# Substitutions in a nanobody against a PRC-barrel protein

The target is a PRC-barrel domain-containing protein from Bacillaceae.

Target sequence: MKFSDAQQKEVIEATSGQLLGYIVDAEIDKDTGFITSFIVEAQGSYPAFFNKKSETKKIAVQNIAIIGKDVIIVSKNTL

Starting nanobody, numbered sequentially along the chain: QVQLVESGGALVQPGGSLRLSCAASGFTSSNSNMRWYRQAPGKEREWVATIFVREGMLAYEDSVKGRFTISRDDARNTVYLQMNSLKPEDTAVYYCAKVLYDRGSGRWYTSWGQGTQVTVSS

All structures and binding outcomes described here are computed rather than measured.

## 1. R54Q

What happens when R54, in the binder's CDR2, becomes glutamine?

The arginine lies against target K69 and D70 and forms a salt bridge with D70. R54Q is predicted to be damaging, and the starting design stays ahead. The mutant has no reliable placement on the target, plausibly because a neutral amide cannot replace the charge pairing.

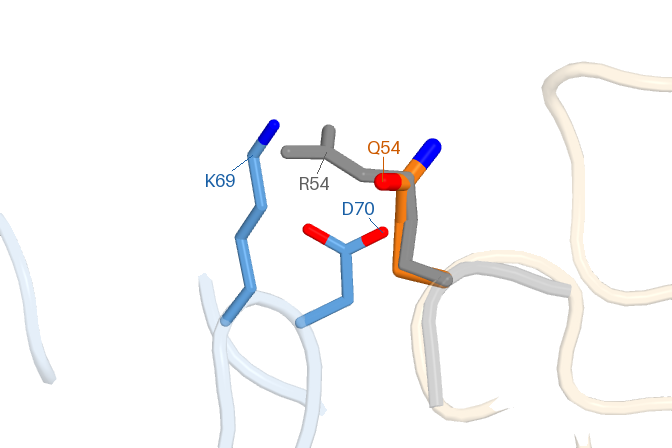
R54Q beside target K69 and D70, with the old side chain gray, the new one orange and target residues blue. Only one of the repeated predictions is pictured each time, with dashes for its possible hydrogen bonds; a bond that most other predictions lack is treated as absent in the text.

## 2. E55D

How does the design respond to a shorter acid at CDR2 position 55?

Binder E55 hydrogen-bonds to the backbone of target K69, D70 and V71 and touches D70 and V71, close to D70's like charge. With E55D the modelled interaction gets stronger, making this the best design so far.

D55 keeps the bonds to K69 and D70 and rests against target G68, K69 and V71. Elsewhere, binder M57 meets target I73, while binder Y109 leaves target G44. The like charge remains nearby, so a snugger fit to the loop seems a likelier explanation than relief of repulsion.

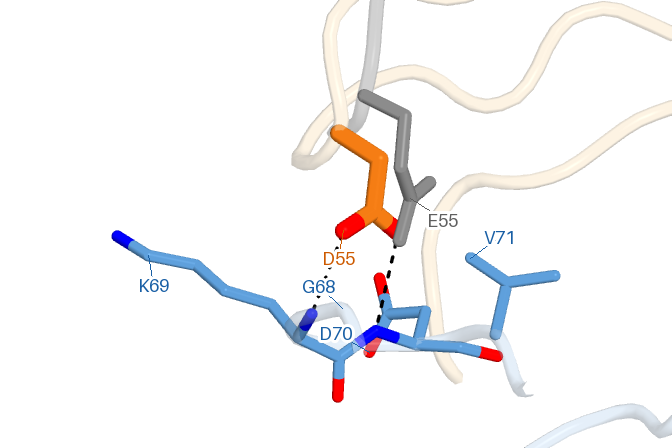
E55D with target G68, K69, D70 and V71.

## 3. F52T

What does threonine do in place of the binder's F52?

This CDR2 ring sits on target I12 and V71, both nonpolar strand residues. F52T is strongly disfavored by the calculation relative to the E55D design. No dependable binding pose emerges. Threonine is probably too small and polar to cover this hydrophobic patch.

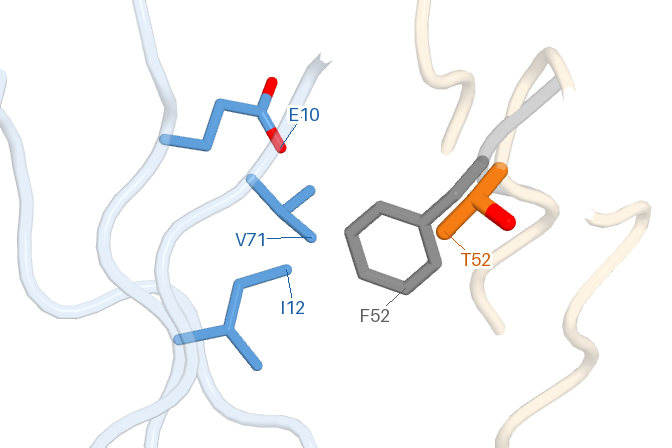
F52T near target E10, I12 and V71.

## 4. D55Y

How does tyrosine fare at binder position 55?

D55 contacts target G68, K69 and V71 and hydrogen-bonds to the backbone of K69 and D70. D55Y is predicted to be very damaging, so aspartate stays. The mutant's position on the target is uncertain, but a bulky ring would likely struggle to reproduce those close backbone bonds.

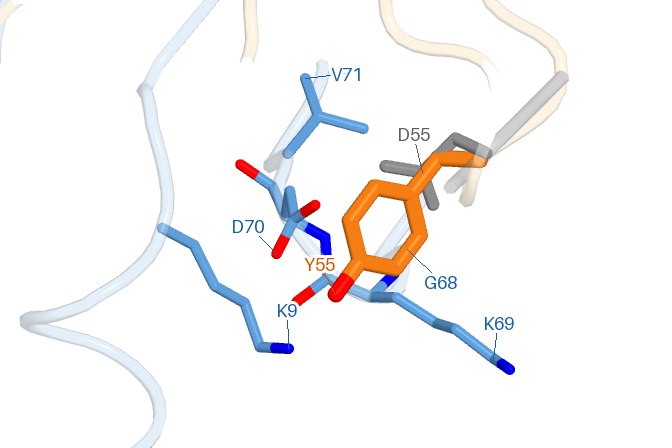
D55Y laid onto the earlier design's pose, with target K9 and G68 to V71.

## 5. W108M

What follows from exchanging W108 in the binder's CDR3 for methionine?

The tryptophan leans on target Q8 and Y22. The modelled interaction gets weaker with W108M, and the substitution is dropped. Methionine still reaches Y22 but loses Q8, suggesting that the broad indole spans a surface that a slender chain only partly covers.

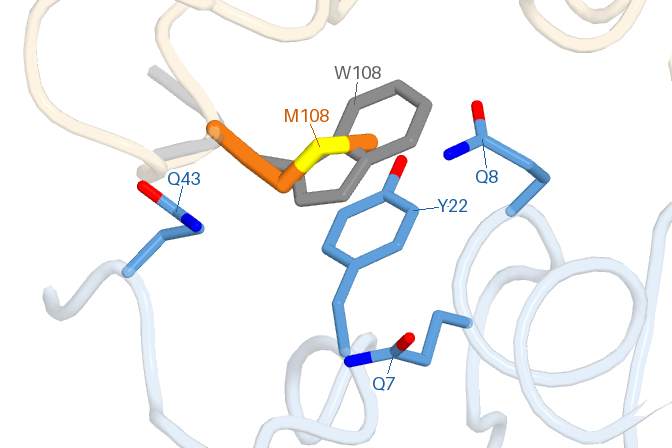
W108M among target Q7, Q8, Y22 and Q43.

## 6. R35A

What if the binder's R35 becomes alanine?

This CDR1 arginine makes a salt bridge with target E10 and touches target L19. The calculation strongly disfavors R35A and finds no convincing arrangement for the complex. A methyl group has neither the charge nor the reach of arginine, and either loss could be responsible.

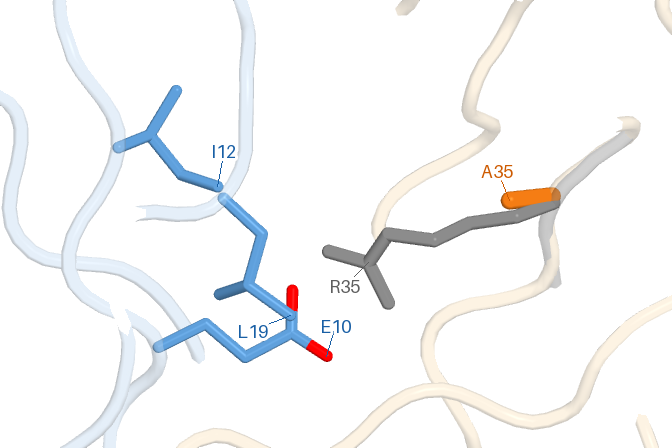
R35A superimposed on the earlier design's pose, near target E10, I12 and L19.

## 7. T110F

How does phenylalanine compare with threonine at CDR3 position 110?

Binder T110 hydrogen-bonds through its backbone to the backbone of target G44 and Y46. T110F is predicted to be tolerated, with about the same result as the best design so far, and is not carried forward.

F110 keeps the G44 bond and adds contact with target L19 and Q43. The Y46 bond disappears, binder R35 leaves L19, and binder W112 loses a contact with target S45. The gains and losses may simply cancel.

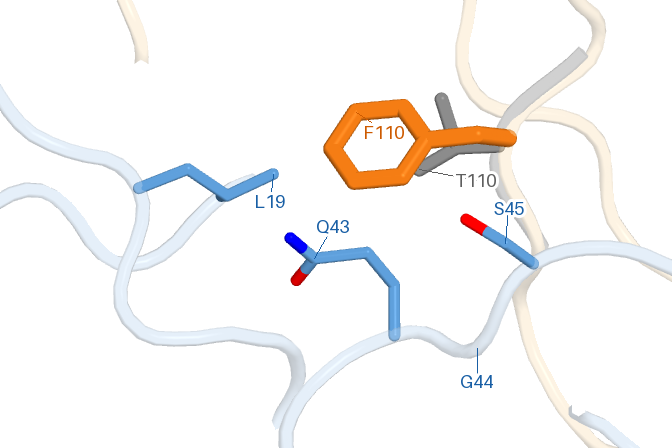
T110F with target L19, Q43, G44 and S45.

## 8. R35I

What is the effect of isoleucine at binder position 35?

R35 pairs with target E10 and lies against target L19. With R35I the modelled interaction gets much weaker, so arginine is retained. The mutant cannot be placed with confidence. Isoleucine offers nonpolar surface that might suit L19, but that apparently cannot make up for the salt bridge.

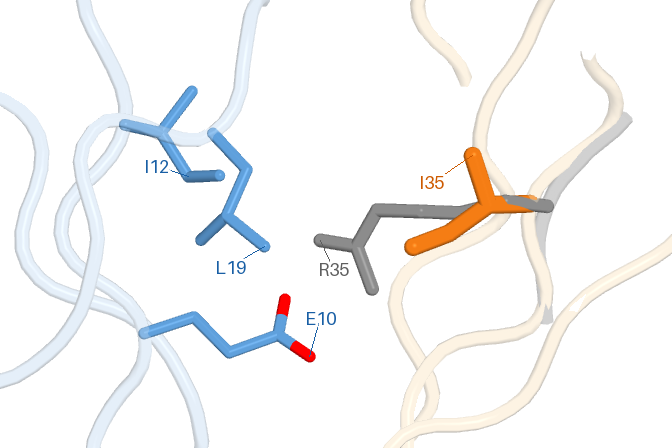
R35I overlaid on the earlier design's pose, with target E10, I12 and L19.

## 9. R54D

What comes of putting aspartate at binder position 54?

R54 contacts target K69 and forms a salt bridge with target D70. R54D is predicted to be highly damaging and is set aside. There is no trustworthy pose to inspect, but the reversed charge probably turns attraction to D70 into repulsion.

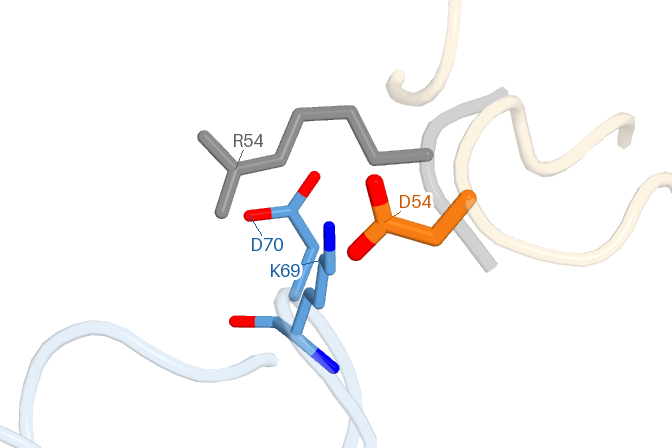
R54D placed on the earlier design's pose, beside target K69 and D70.

## 10. V99D

How does the design fare when V99 in CDR3 becomes aspartate?

The binder's valine rests on target Y22. V99D is predicted to be advantageous and joins E55D in the best design so far.

D99 stays against Y22, hydrogen-bonds to it and touches target Q43, although it also sits near the like charge of target E10. Hydrogen bonds appear from binder S32 to target D70, binder N33 to the D70 backbone, and binder W108 to the backbone of target Q7. Binder R35, Y109 and W112 lose their packing with target L19, Y46 and S45, respectively. The added polar bonds appear to outweigh these costs.

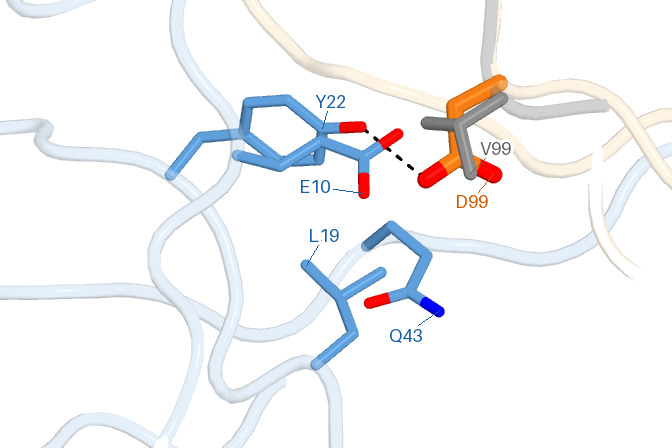
V99D among target E10, L19, Y22 and Q43.

## 11. R54E

What does glutamate do at binder position 54?

The arginine there lies along target K69 and pairs with target D70. R54E is heavily disfavored by the calculation, and its binding geometry is unresolved. Glutamate reaches farther than aspartate yet also fares poorly. Both acids cost more than glutamine did in the starting design, consistent with repulsion from D70 on top of a lost salt bridge.

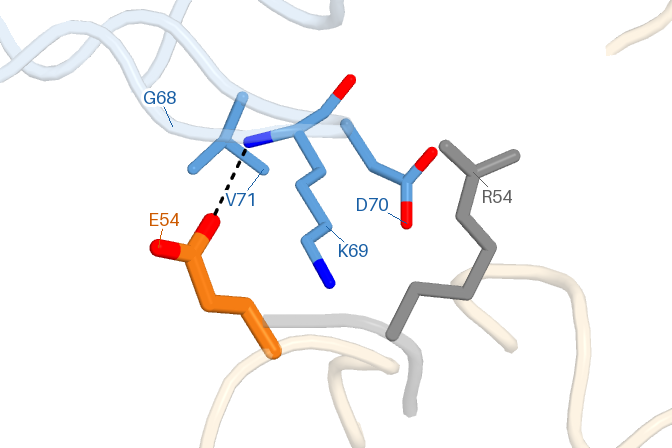
R54E with target G68, K69, D70 and V71.

## 12. R35F

How does an aromatic ring behave at binder position 35?

In the best design so far, R35 meets the target through its salt bridge with E10. The modelled interaction gets far weaker with R35F, and no credible pose results. Phenylalanine is large but uncharged, which suggests that bulk alone does not satisfy this site.

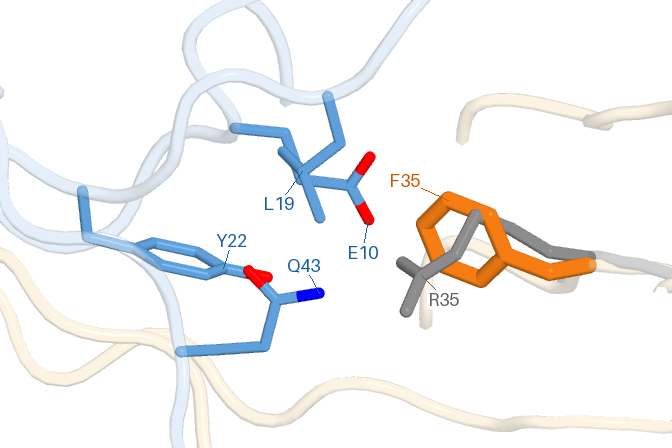
R35F laid onto the earlier design's pose, near target E10, L19, Y22 and Q43.

## 13. S32H

What changes when the binder's S32 becomes histidine?

This CDR1 serine hydrogen-bonds to target D70. S32H is predicted to be tolerated, leaving the outcome essentially unchanged, and serine is kept. The histidine makes no lasting contact with the target, so the serine's bond probably contributes little.

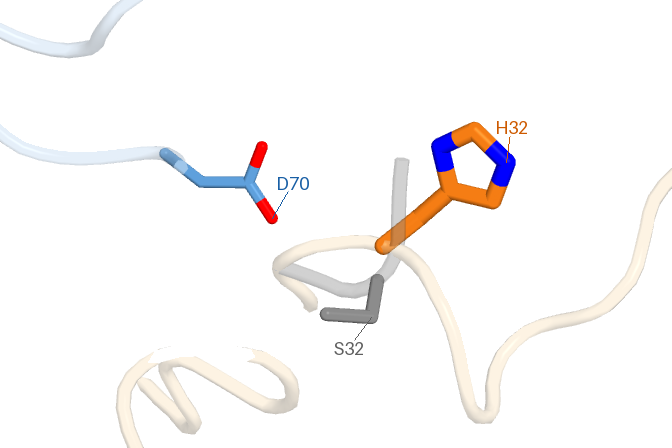
S32H beside target D70.

## 14. R35N

What happens with asparagine at binder position 35?

R35 supplies the positive partner for target E10. R35N is predicted to be severely damaging, and the mutant has no well-defined placement. Asparagine can donate hydrogen bonds, but it is short and neutral. Together with alanine, isoleucine and phenylalanine, it points to a need for a positive charge that reaches E10.

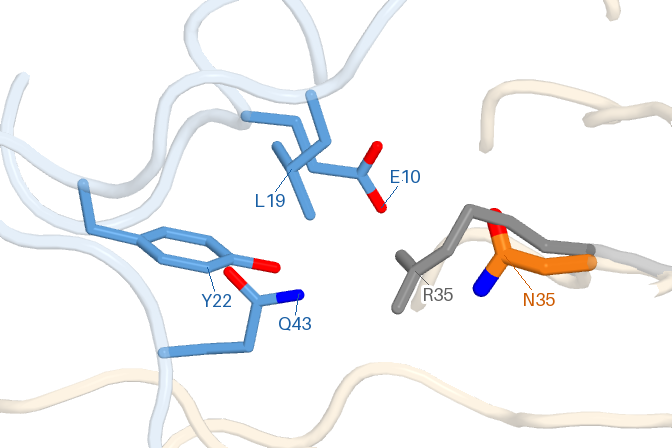
R35N superimposed on the earlier design's pose, with target E10, L19, Y22 and Q43.

## 15. S30G

What is the result of replacing S30 in CDR1 with glycine?

Binder S30 has no persistent contact with the target. S30G is favored by the calculation and is carried forward with E55D and V99D.

G30 only grazes target Q8. Binder F52 now rests against target E10, while binder N33 stops doing so, and the side-chain bond from binder S32 to target D70 is lost. These contacts do not clearly explain the gain, though glycine's flexibility may let the loop settle differently.

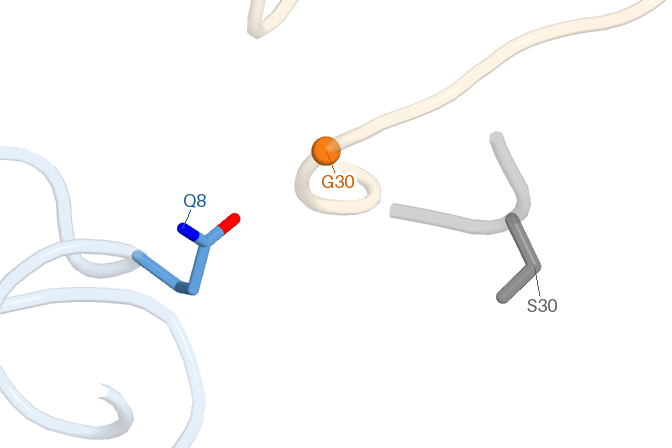
S30G near target Q8, with the old binder laid onto the new pose.

## 16. D55F

How does phenylalanine do at binder position 55?

D55 nestles against target G68, K69 and V71, bonding to the backbone of K69 and D70. With D55F the modelled interaction gets much weaker, and the complex has no reliable structure. The result echoes tyrosine: with or without a hydroxyl, a ring seems ill suited to a site that favors a compact hydrogen-bond acceptor.

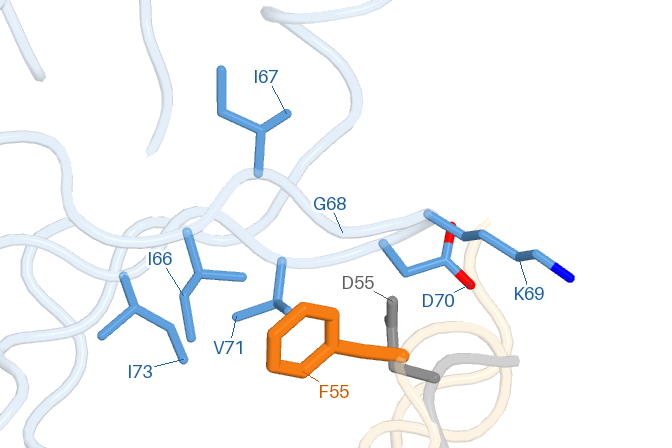
D55F overlaid on the earlier design's pose, with target I66 to V71 and I73.

## 17. N31S

What if the binder's N31 becomes serine?

This CDR1 asparagine hydrogen-bonds to the backbone of target Q8 and touches target D70. The calculation strongly disfavors N31S, so asparagine remains.

S31 bonds to target E10 instead. Binder S32 and N33 lose their hydrogen bonds with D70, and binder F52 leaves E10. Binder N33 gains packing against E10, as does binder W47 against target S16, evidently without making up the difference. Asparagine's longer reach may hold CDR1 between Q8 and D70.

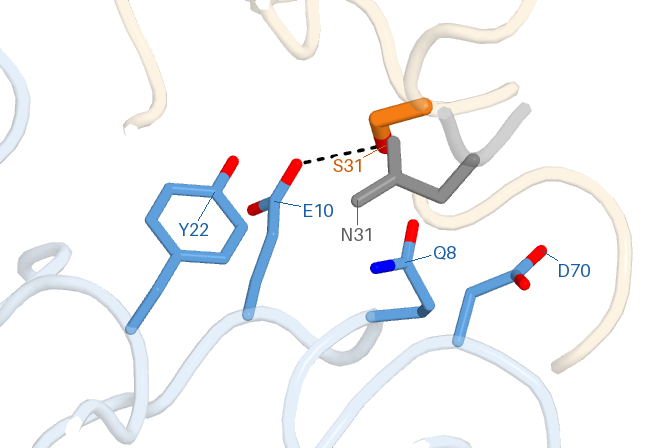
N31S among target Q8, E10, Y22 and D70.

## Which design comes out best?

The best design overall carries S30G, E55D and V99D. It is strongly favored over the start by the calculation, and its interface is predicted with confidence.

Final sequence: QVQLVESGGALVQPGGSLRLSCAASGFTSGNSNMRWYRQAPGKEREWVATIFVRDGMLAYEDSVKGRFTISRDDARNTVYLQMNSLKPEDTAVYYCAKDLYDRGSGRWYTSWGQGTQVTVSS

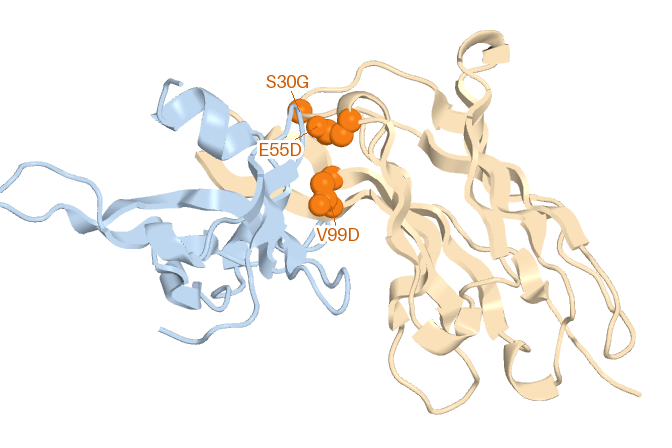
The final complex, with the target pale blue, the binder pale orange and the side chains that differ from the start as orange spheres.

## What does this target want from a binder?

The predictions favor long, positive side chains facing the target's acids: binder R35 at E10 and binder R54 at D70. They also favor broad aromatic surfaces, with binder F52 over target I12 and V71, and binder W108 across target Q8 and Y22.

Well-fitted polar groups are favored too: binder D55 against the backbone of the target's K69–D70 loop, binder D99 at target Y22, and binder N31 between target Q8 and D70. Both aspartates are preferred despite a nearby target acid, so a like charge need not rule out a residue that hydrogen-bonds well. Glycine is favored at binder position 30, while positions 32 and 110 each tolerate the larger residue tried. Binder R107 pairs with target E41, and binder Y109 lies on target G44 and Y46, but their importance is untested.

The changes to avoid in the binder, according to the predictions, are removing the positive charge at 35 or 54, especially by placing an acid at 54, putting an aromatic ring at 55, and shrinking the side chains at 31, 52 or 108.